Q: The starting design is a nanobody against a putative GntR-family transcriptional regulator from Actinomycetes.

Target: MAIPAERPQLSEEVAATLRGRIMSGDLRPGARIRLEEVAAQLGVSITPVREALLTLRGEDMVELEPRKGYVVSPLSKQDVIDLFQLQGNIAGELAARVAERITGPQLTEITLADRALARAARARRTGDIERLEFEFHRSINLVAQARKLSWFLHVATRYTPARFYAADPAWRDGMRDDHEALLAAFGAHDAATARAVMTRHFTDGAELLVKHLDELGIWA

Starting nanobody: EVQLLESGGGEVQPGGSLRLSCAASGFTLSIWPMSWYRQAPGKQREWVSTIFPSGFKNYAESVKGRFTISRDNAKNTLYLQMSSLRAEDTAVYYCARPSLTTDSGGGPNADVWGQGTLVTVKP

Computed backbone of the complex, before any changes:
């Protein structure tokens, strides 16, 4: 039996890098992205860069302009606020459904995931916090059994710089409080509280990012 | 001030091993793609390897299977573990932080370079 080859696509790594630089403000709206320069700067061939830019175009992170090539899409303060409202609305709905249908074994699994995250937060391991936060929400969203809503939420959350929130102490503290309240709401089958906590959990993130991008002066 | 400082070069016999280090200061290494380059006498500087923030790694064909790029986030340090060294690996090795900004005049492959560390593989 042949063991499958693990071949992470280099284009996905390039896309993640460019997305991160766009969202951190290093690549500002309107900036030109030249395939040859990106390839040279990352030490990769043109092909994965072209593939990455197609992916980013599909996410509206970049636009293809006929004479300029790829440029970073406009991003406004309102766009960020709208994106986090969308995240909060979807995540809140998913959490409400989870509270209505969650079983004891499912709550146990989610609670174990949260305990791992709490340990990472105490240790201030920001990479682990980011990964475990993602996994915590994924485990919740699987219980909701709303595949398309979960997919749209995932797409909307791509507008976040790497480790941005995990590195912020106030966000970490608020995240711990939110998760505690959310697990209690799940245990009580309290859909209204689950919706409100999860909605706020996401929408509160907008203020921190908007403030950061304001300070960087990136608004188009 | 953003700086990169390479160390660990030296002389080694064919088939031998060396581990290069690159200490970064002034920025958080783990959130940037980081690369190694090398320049043999009389030749152009060539790409060797890149490690991405996710931990994904890519290598030039000439070194694949023999070199391993890695990093230690706590020490803010990049590494290149070189094994099965050959005479053609003799070069000055540079670590670099790629820049993705558009640069007039065809700027370097990176916005920050180290000073380099010499690796000599004996004939």

How does it sit?

A: The structures and binding changes described here are all computed, not measured. Numbering runs sequentially along each chain, without an antibody scheme.

In CDR1, Trp32 rests on target Arg21, and Pro33 on target Thr17 and Leu42. In CDR2, Phe52 and Phe56 cover the target's helical Leu10 and Glu13. CDR3 lies along target Gln41 and Leu42 and reaches loop residues Arg32 and Arg34, while framework Tyr37 and Trp47 meet target Ala40 and Gly43.

Q: The first step is Thr50Glu, in CDR2. What does it change?

A: Thr50 hydrogen-bonds to the backbone of target Leu42. The mutation is predicted to be very harmful, leaving no reliable pose. A longer, charged side chain probably fits poorly so close to the target's backbone.

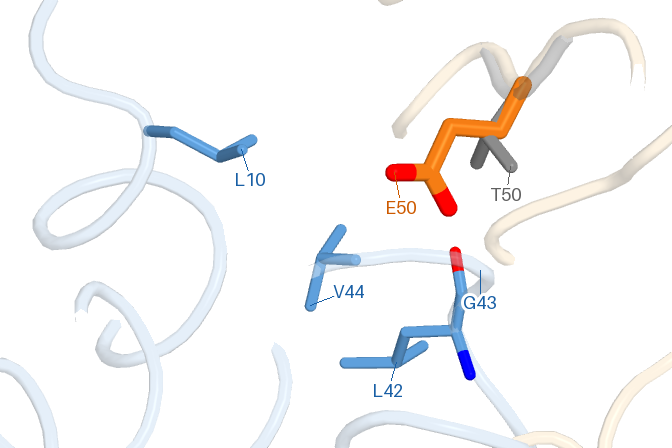
Thr50Glu, overlaid on the earlier pose near target Leu42 and Gly43, with the old side chain gray, the new one orange and target residues blue. These views use one predicted model apiece and draw its polar contacts as dashes; the text goes by what most predictions agree on, which may be fewer bonds.

Q: And Phe52Pro, where the ring lies on target Leu10 and Glu13?

A: Predicted binding is greatly reduced, and the nanobody cannot be placed with confidence. Proline removes the ring and may also distort CDR2.

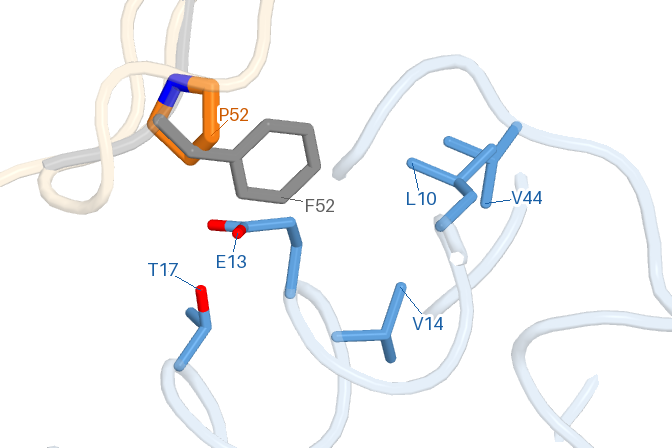
Phe52Pro, overlaid on the earlier pose near target Leu10 and Glu13.

Q: What about Trp32Tyr/Asp103Leu?

A: Trp32 leans on target Arg21, while Asp103 in CDR3 has no stable partner. Predicted binding is essentially unchanged. Tyr32 still meets Arg21, suggesting that a smaller ring suffices, and Leu103 finds no partner. Binder Thr102 loses its hydrogen bond to target Arg32.

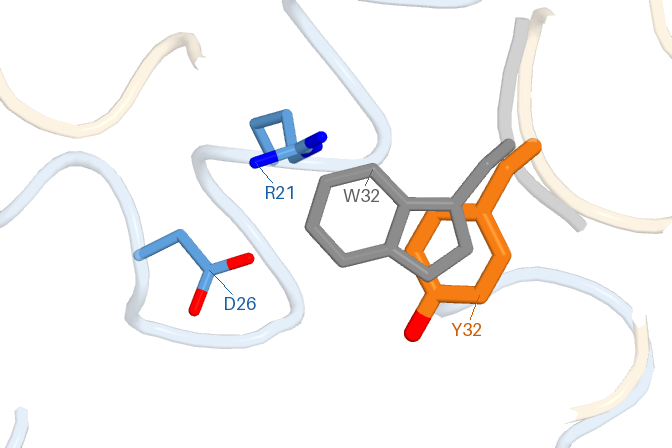
Trp32Tyr beside target Arg21 and Asp26.

Q: How does Thr102Ser fare, in CDR3?

A: Thr102 hydrogen-bonds to the target's Arg32 backbone and touches its Arg34. The swap is predicted to be harmless, without a gain. Serine keeps both contacts and also rests against Arg32, so the methyl group seems dispensable. The start remains the running best.

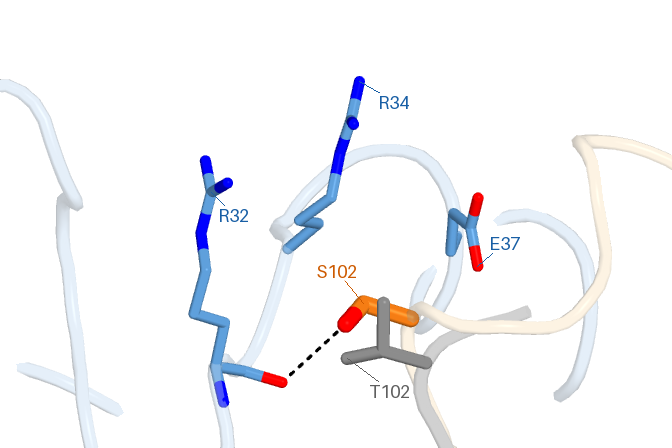
Thr102Ser with target Arg32, Arg34 and Glu37.

Q: What does Asp111Arg do, also in CDR3?

A: Asp111 has no lasting contact with the target. The mutation is predicted to strengthen binding and is carried forward. Arg111 lies against target Gln41, although binder Leu100 loses its backbone hydrogen bond there. In CDR1, the Ile31 backbone now bonds to target Arg21, and Trp32 touches target Asp26. Arginine's longer reach may explain the gain.

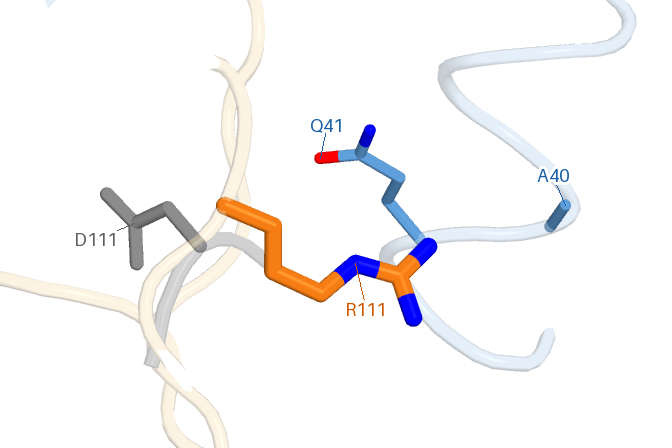
Asp111Arg beside target Ala40 and Gln41.

Q: Phe52 now touches target Leu42 as well as Leu10 and Glu13. What happens with Phe52Val?

A: The modelled interface deteriorates sharply, with no dependable pose. Valine is hydrophobic but probably too short to span those residues.

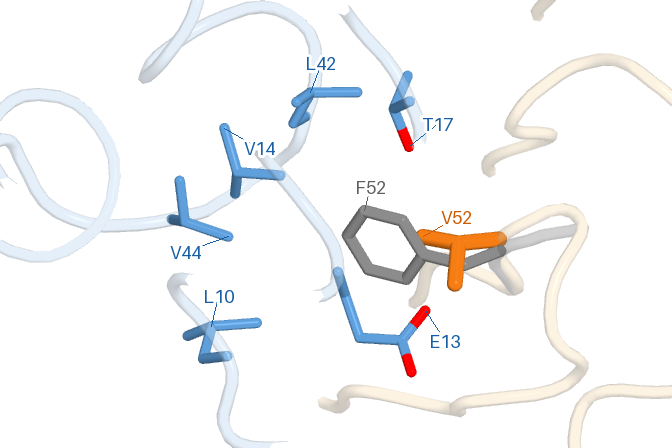
Phe52Val, overlaid on the earlier pose near target Leu10, Glu13 and Leu42.

Q: And Phe52Ile, facing the same residues?

A: Predicted binding falls far below the running best, and the placement is uncertain. A branched chain apparently cannot stand in for a flat ring.

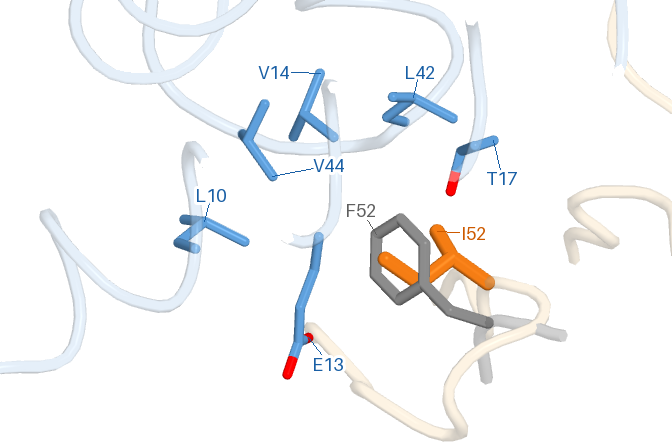
Phe52Ile among target Leu10, Glu13 and Leu42.

Q: What about Phe52Lys at that spot?

A: It is predicted to weaken binding severely, and no convincing pose emerges. Lysine could in principle pair with target Glu13, but that seems a poor exchange for aromatic packing.

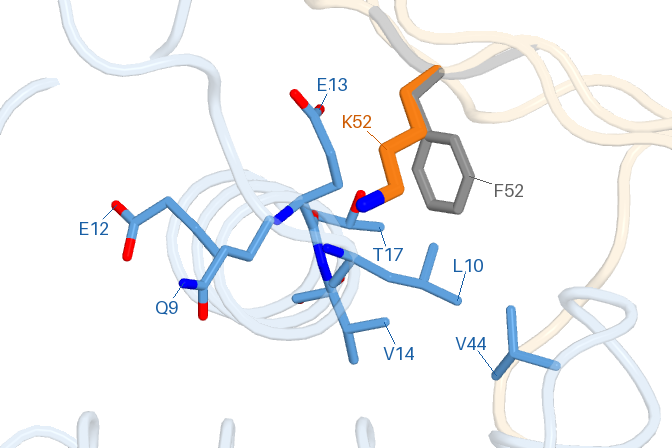
Phe52Lys, overlaid on the earlier pose near target Leu10 and Glu13.

Q: How does Asn58His do, in CDR2?

A: Asn58 hydrogen-bonds to the backbone of target Gly43. Predicted binding is improved, and the mutation joins the running best. His58 keeps that bond and adds packing against target Leu10, while binder Phe56 gains contact with target Gln9. Histidine probably suits this site by offering both a polar group and a flat face.

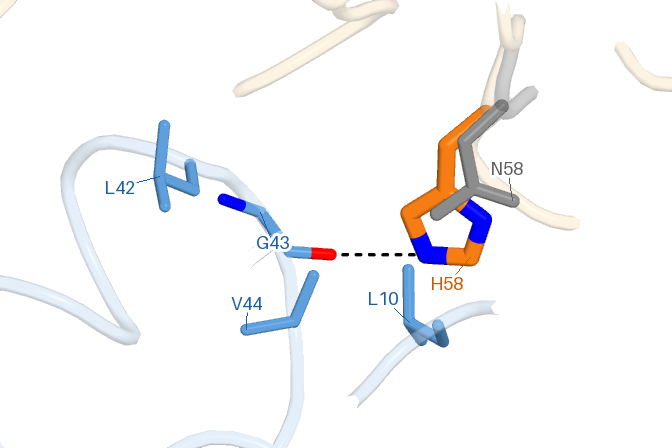
Asn58His with target Leu10 and Gly43.

Q: In this design Thr102 touches only target Arg34. What does Thr102Asn bring?

A: Predicted binding stays about level, so threonine remains. Asn102 bonds to the target's Arg32 backbone and lies against its Arg32 and Arg34, but the added contacts apparently count for little.

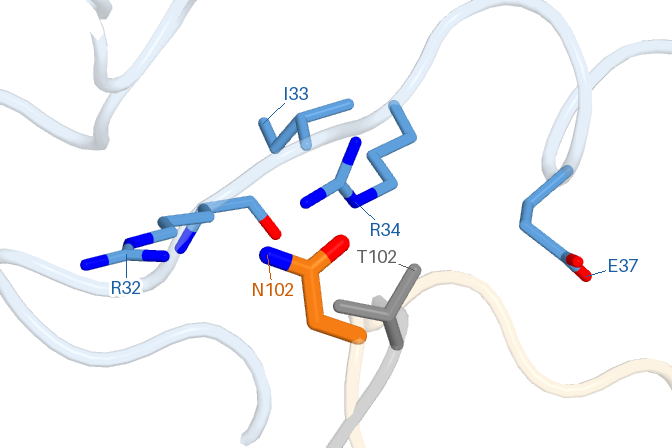
Thr102Asn near target Arg32 and Arg34.

Q: And Thr102Ala/Asp103Gly, replacing that threonine and its unengaged neighbour?

A: The pair is predicted to be harmless, but offers no advantage and is not kept. Ala102 touches target Arg32 and Arg34, and Gly103 stays free. A hydrogen bond joins the backbones of Ala102 and target Arg32, which may be why no polar side chain is needed.

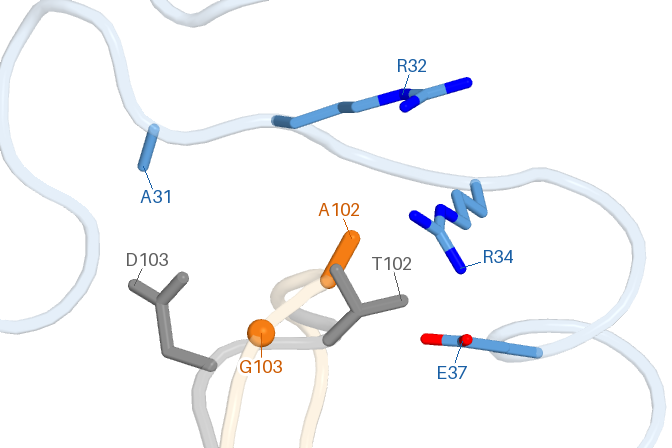
Thr102Ala/Asp103Gly near target Arg32 and Arg34.

Q: What about Pro33Ile, in CDR1?

A: Pro33 sits against target Thr17 and Leu42. The mutation is predicted to be harmful. Ile33 keeps both partners, and binder Pro53 also reaches Thr17. However, binder Ser30 loses a hydrogen bond to target Arg163, Trp32 leaves target Asp26, and Leu100 leaves target Leu42. Compact, rigid proline may help seat the surrounding loops.

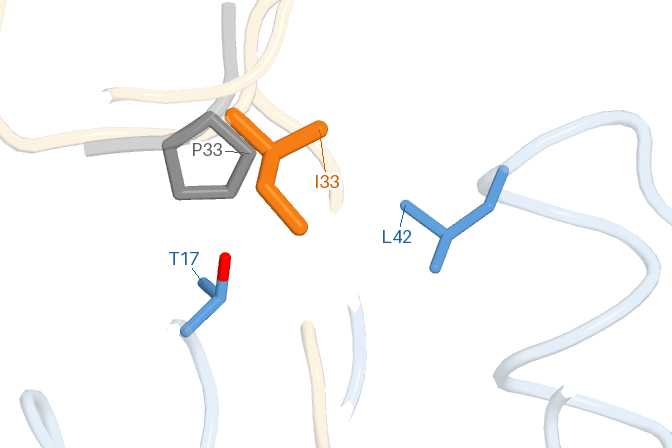
Pro33Ile against target Thr17 and Leu42.

Q: And Thr101Met, where CDR3 touches target Leu27?

A: Predicted binding hardly moves, and threonine stays. Methionine meets the same leucine, its extra length seemingly finding nothing more.

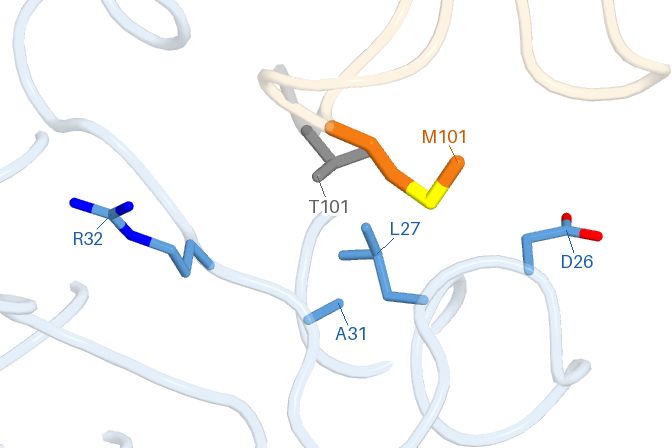
Thr101Met near target Asp26 and Leu27.

Q: What happens with Thr102Phe/Asn109Arg, both in CDR3?

A: Thr102 rests on target Arg34, while Asn109 touches target Asp26 and hydrogen-bonds to its backbone. The modelled interface improves, making this the running best.

Phe102 spreads across target Leu27, Ile33, Arg34, Glu37 and Val38, whereas Arg109 has no consistent partner. Binder Leu100 regains its packing and backbone bond with target Gln41, and Arg111 bonds to the backbone of target Ala40. In exchange, Ile31 loses its bond to target Arg21, Trp32 leaves target Asp26, and Phe52 leaves target Leu42. The new ring plausibly covers a largely nonpolar patch, but neither mutation appears alone, so the credit cannot be assigned.

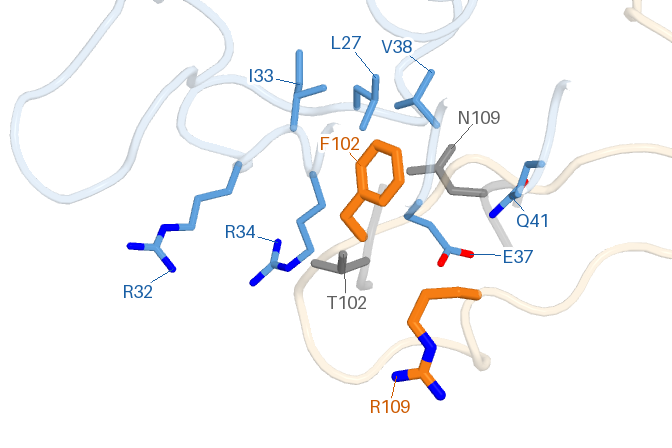
Thr102Phe/Asn109Arg with target Leu27, Ile33, Arg34, Glu37 and Val38.

Q: How does Phe52Ile fare in this background, where the ring touches target Leu10 and Glu13?

A: It is predicted to be very harmful, giving no trustworthy pose. The changes elsewhere apparently do not make this ring expendable.

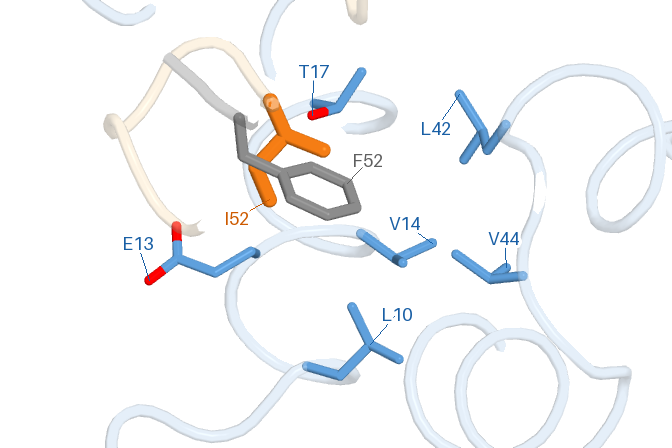
Phe52Ile near target Leu10, Glu13 and Thr17.

Q: And Pro33His/Phe102Asp?

A: Pro33 contacts target Thr17 and Leu42, and Phe102 covers the patch around target Ile33. Predicted binding is drastically reduced, and the pose is unresolved. Histidine may crowd its site, while aspartate would bring negative charge near nonpolar residues and target Glu37. Either or both could be responsible.

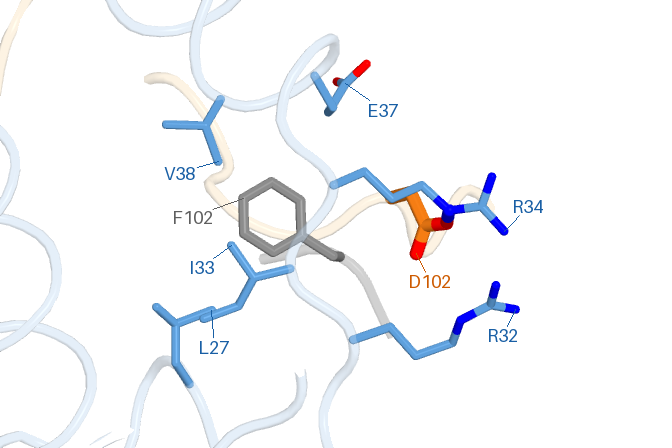
Phe102Asp near target Leu27, Ile33, Glu37 and Val38.

Q: What does Lys57Thr do, in CDR2?

A: Lys57 only grazes target Glu6. Predicted binding is about the same, so lysine is retained. Thr57 makes no persistent contact, suggesting a peripheral position. Binder Phe102 picks up target Arg32 and binder Pro108 meets target Glu37, without evident benefit.

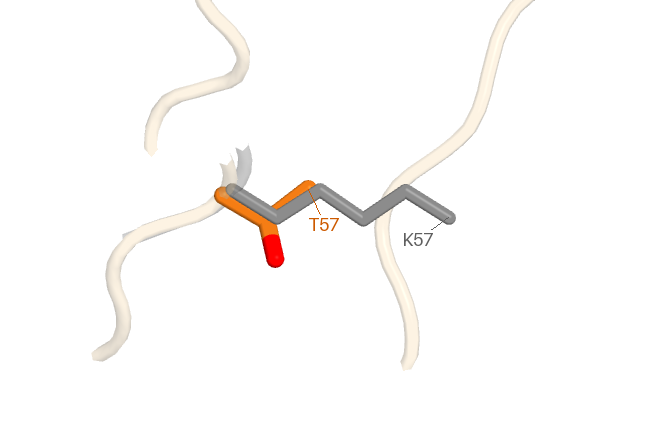
Lys57Thr, with no target residue close enough to be drawn.

Q: Which design is best overall?

A: The one carrying Asn58His/Thr102Phe/Asn109Arg/Asp111Arg. It is predicted to bind far better than the start, with a confidently modelled interface in which target Glu6 also hydrogen-bonds to binder His58 and forms a salt bridge with framework Lys64.

Its sequence: EVQLLESGGGEVQPGGSLRLSCAASGFTLSIWPMSWYRQAPGKQREWVSTIFPSGFKHYAESVKGRFTISRDNAKNTLYLQMSSLRAEDTAVYYCARPSLTFDSGGGPRARVWGQGTLVTVKP

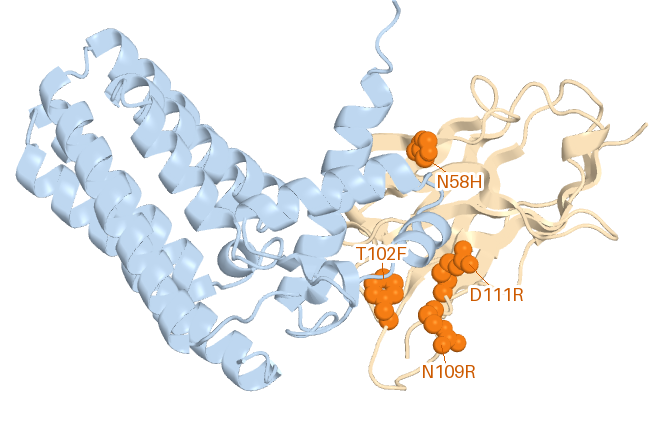
The whole complex, with the target pale blue, the binder pale orange and side chains that differ from the start as orange spheres.

Q: So what does this target want from a binder?

A: The predictions favor rings around target Leu10 and Glu13: phenylalanine at binder position 52, with Phe56 nearby, and histidine at 58, which also bonds to the target's backbone. Beside target Leu42, they favor compact residues, binder Pro33 and Thr50. Arginine at binder position 111 suits target Ala40 and Gln41. Binder position 102 tolerates small neutral residues, but scores its best prediction as phenylalanine over target Leu27, Ile33 and Val38, seen only together with binder Arg109.

They argue against replacing Phe52 with an aliphatic or charged residue, putting glutamate at 50 or adding bulk at 33, and possibly against aspartate at 102. The substitutions at binder positions 32, 57, 101 and 103 make little predicted difference.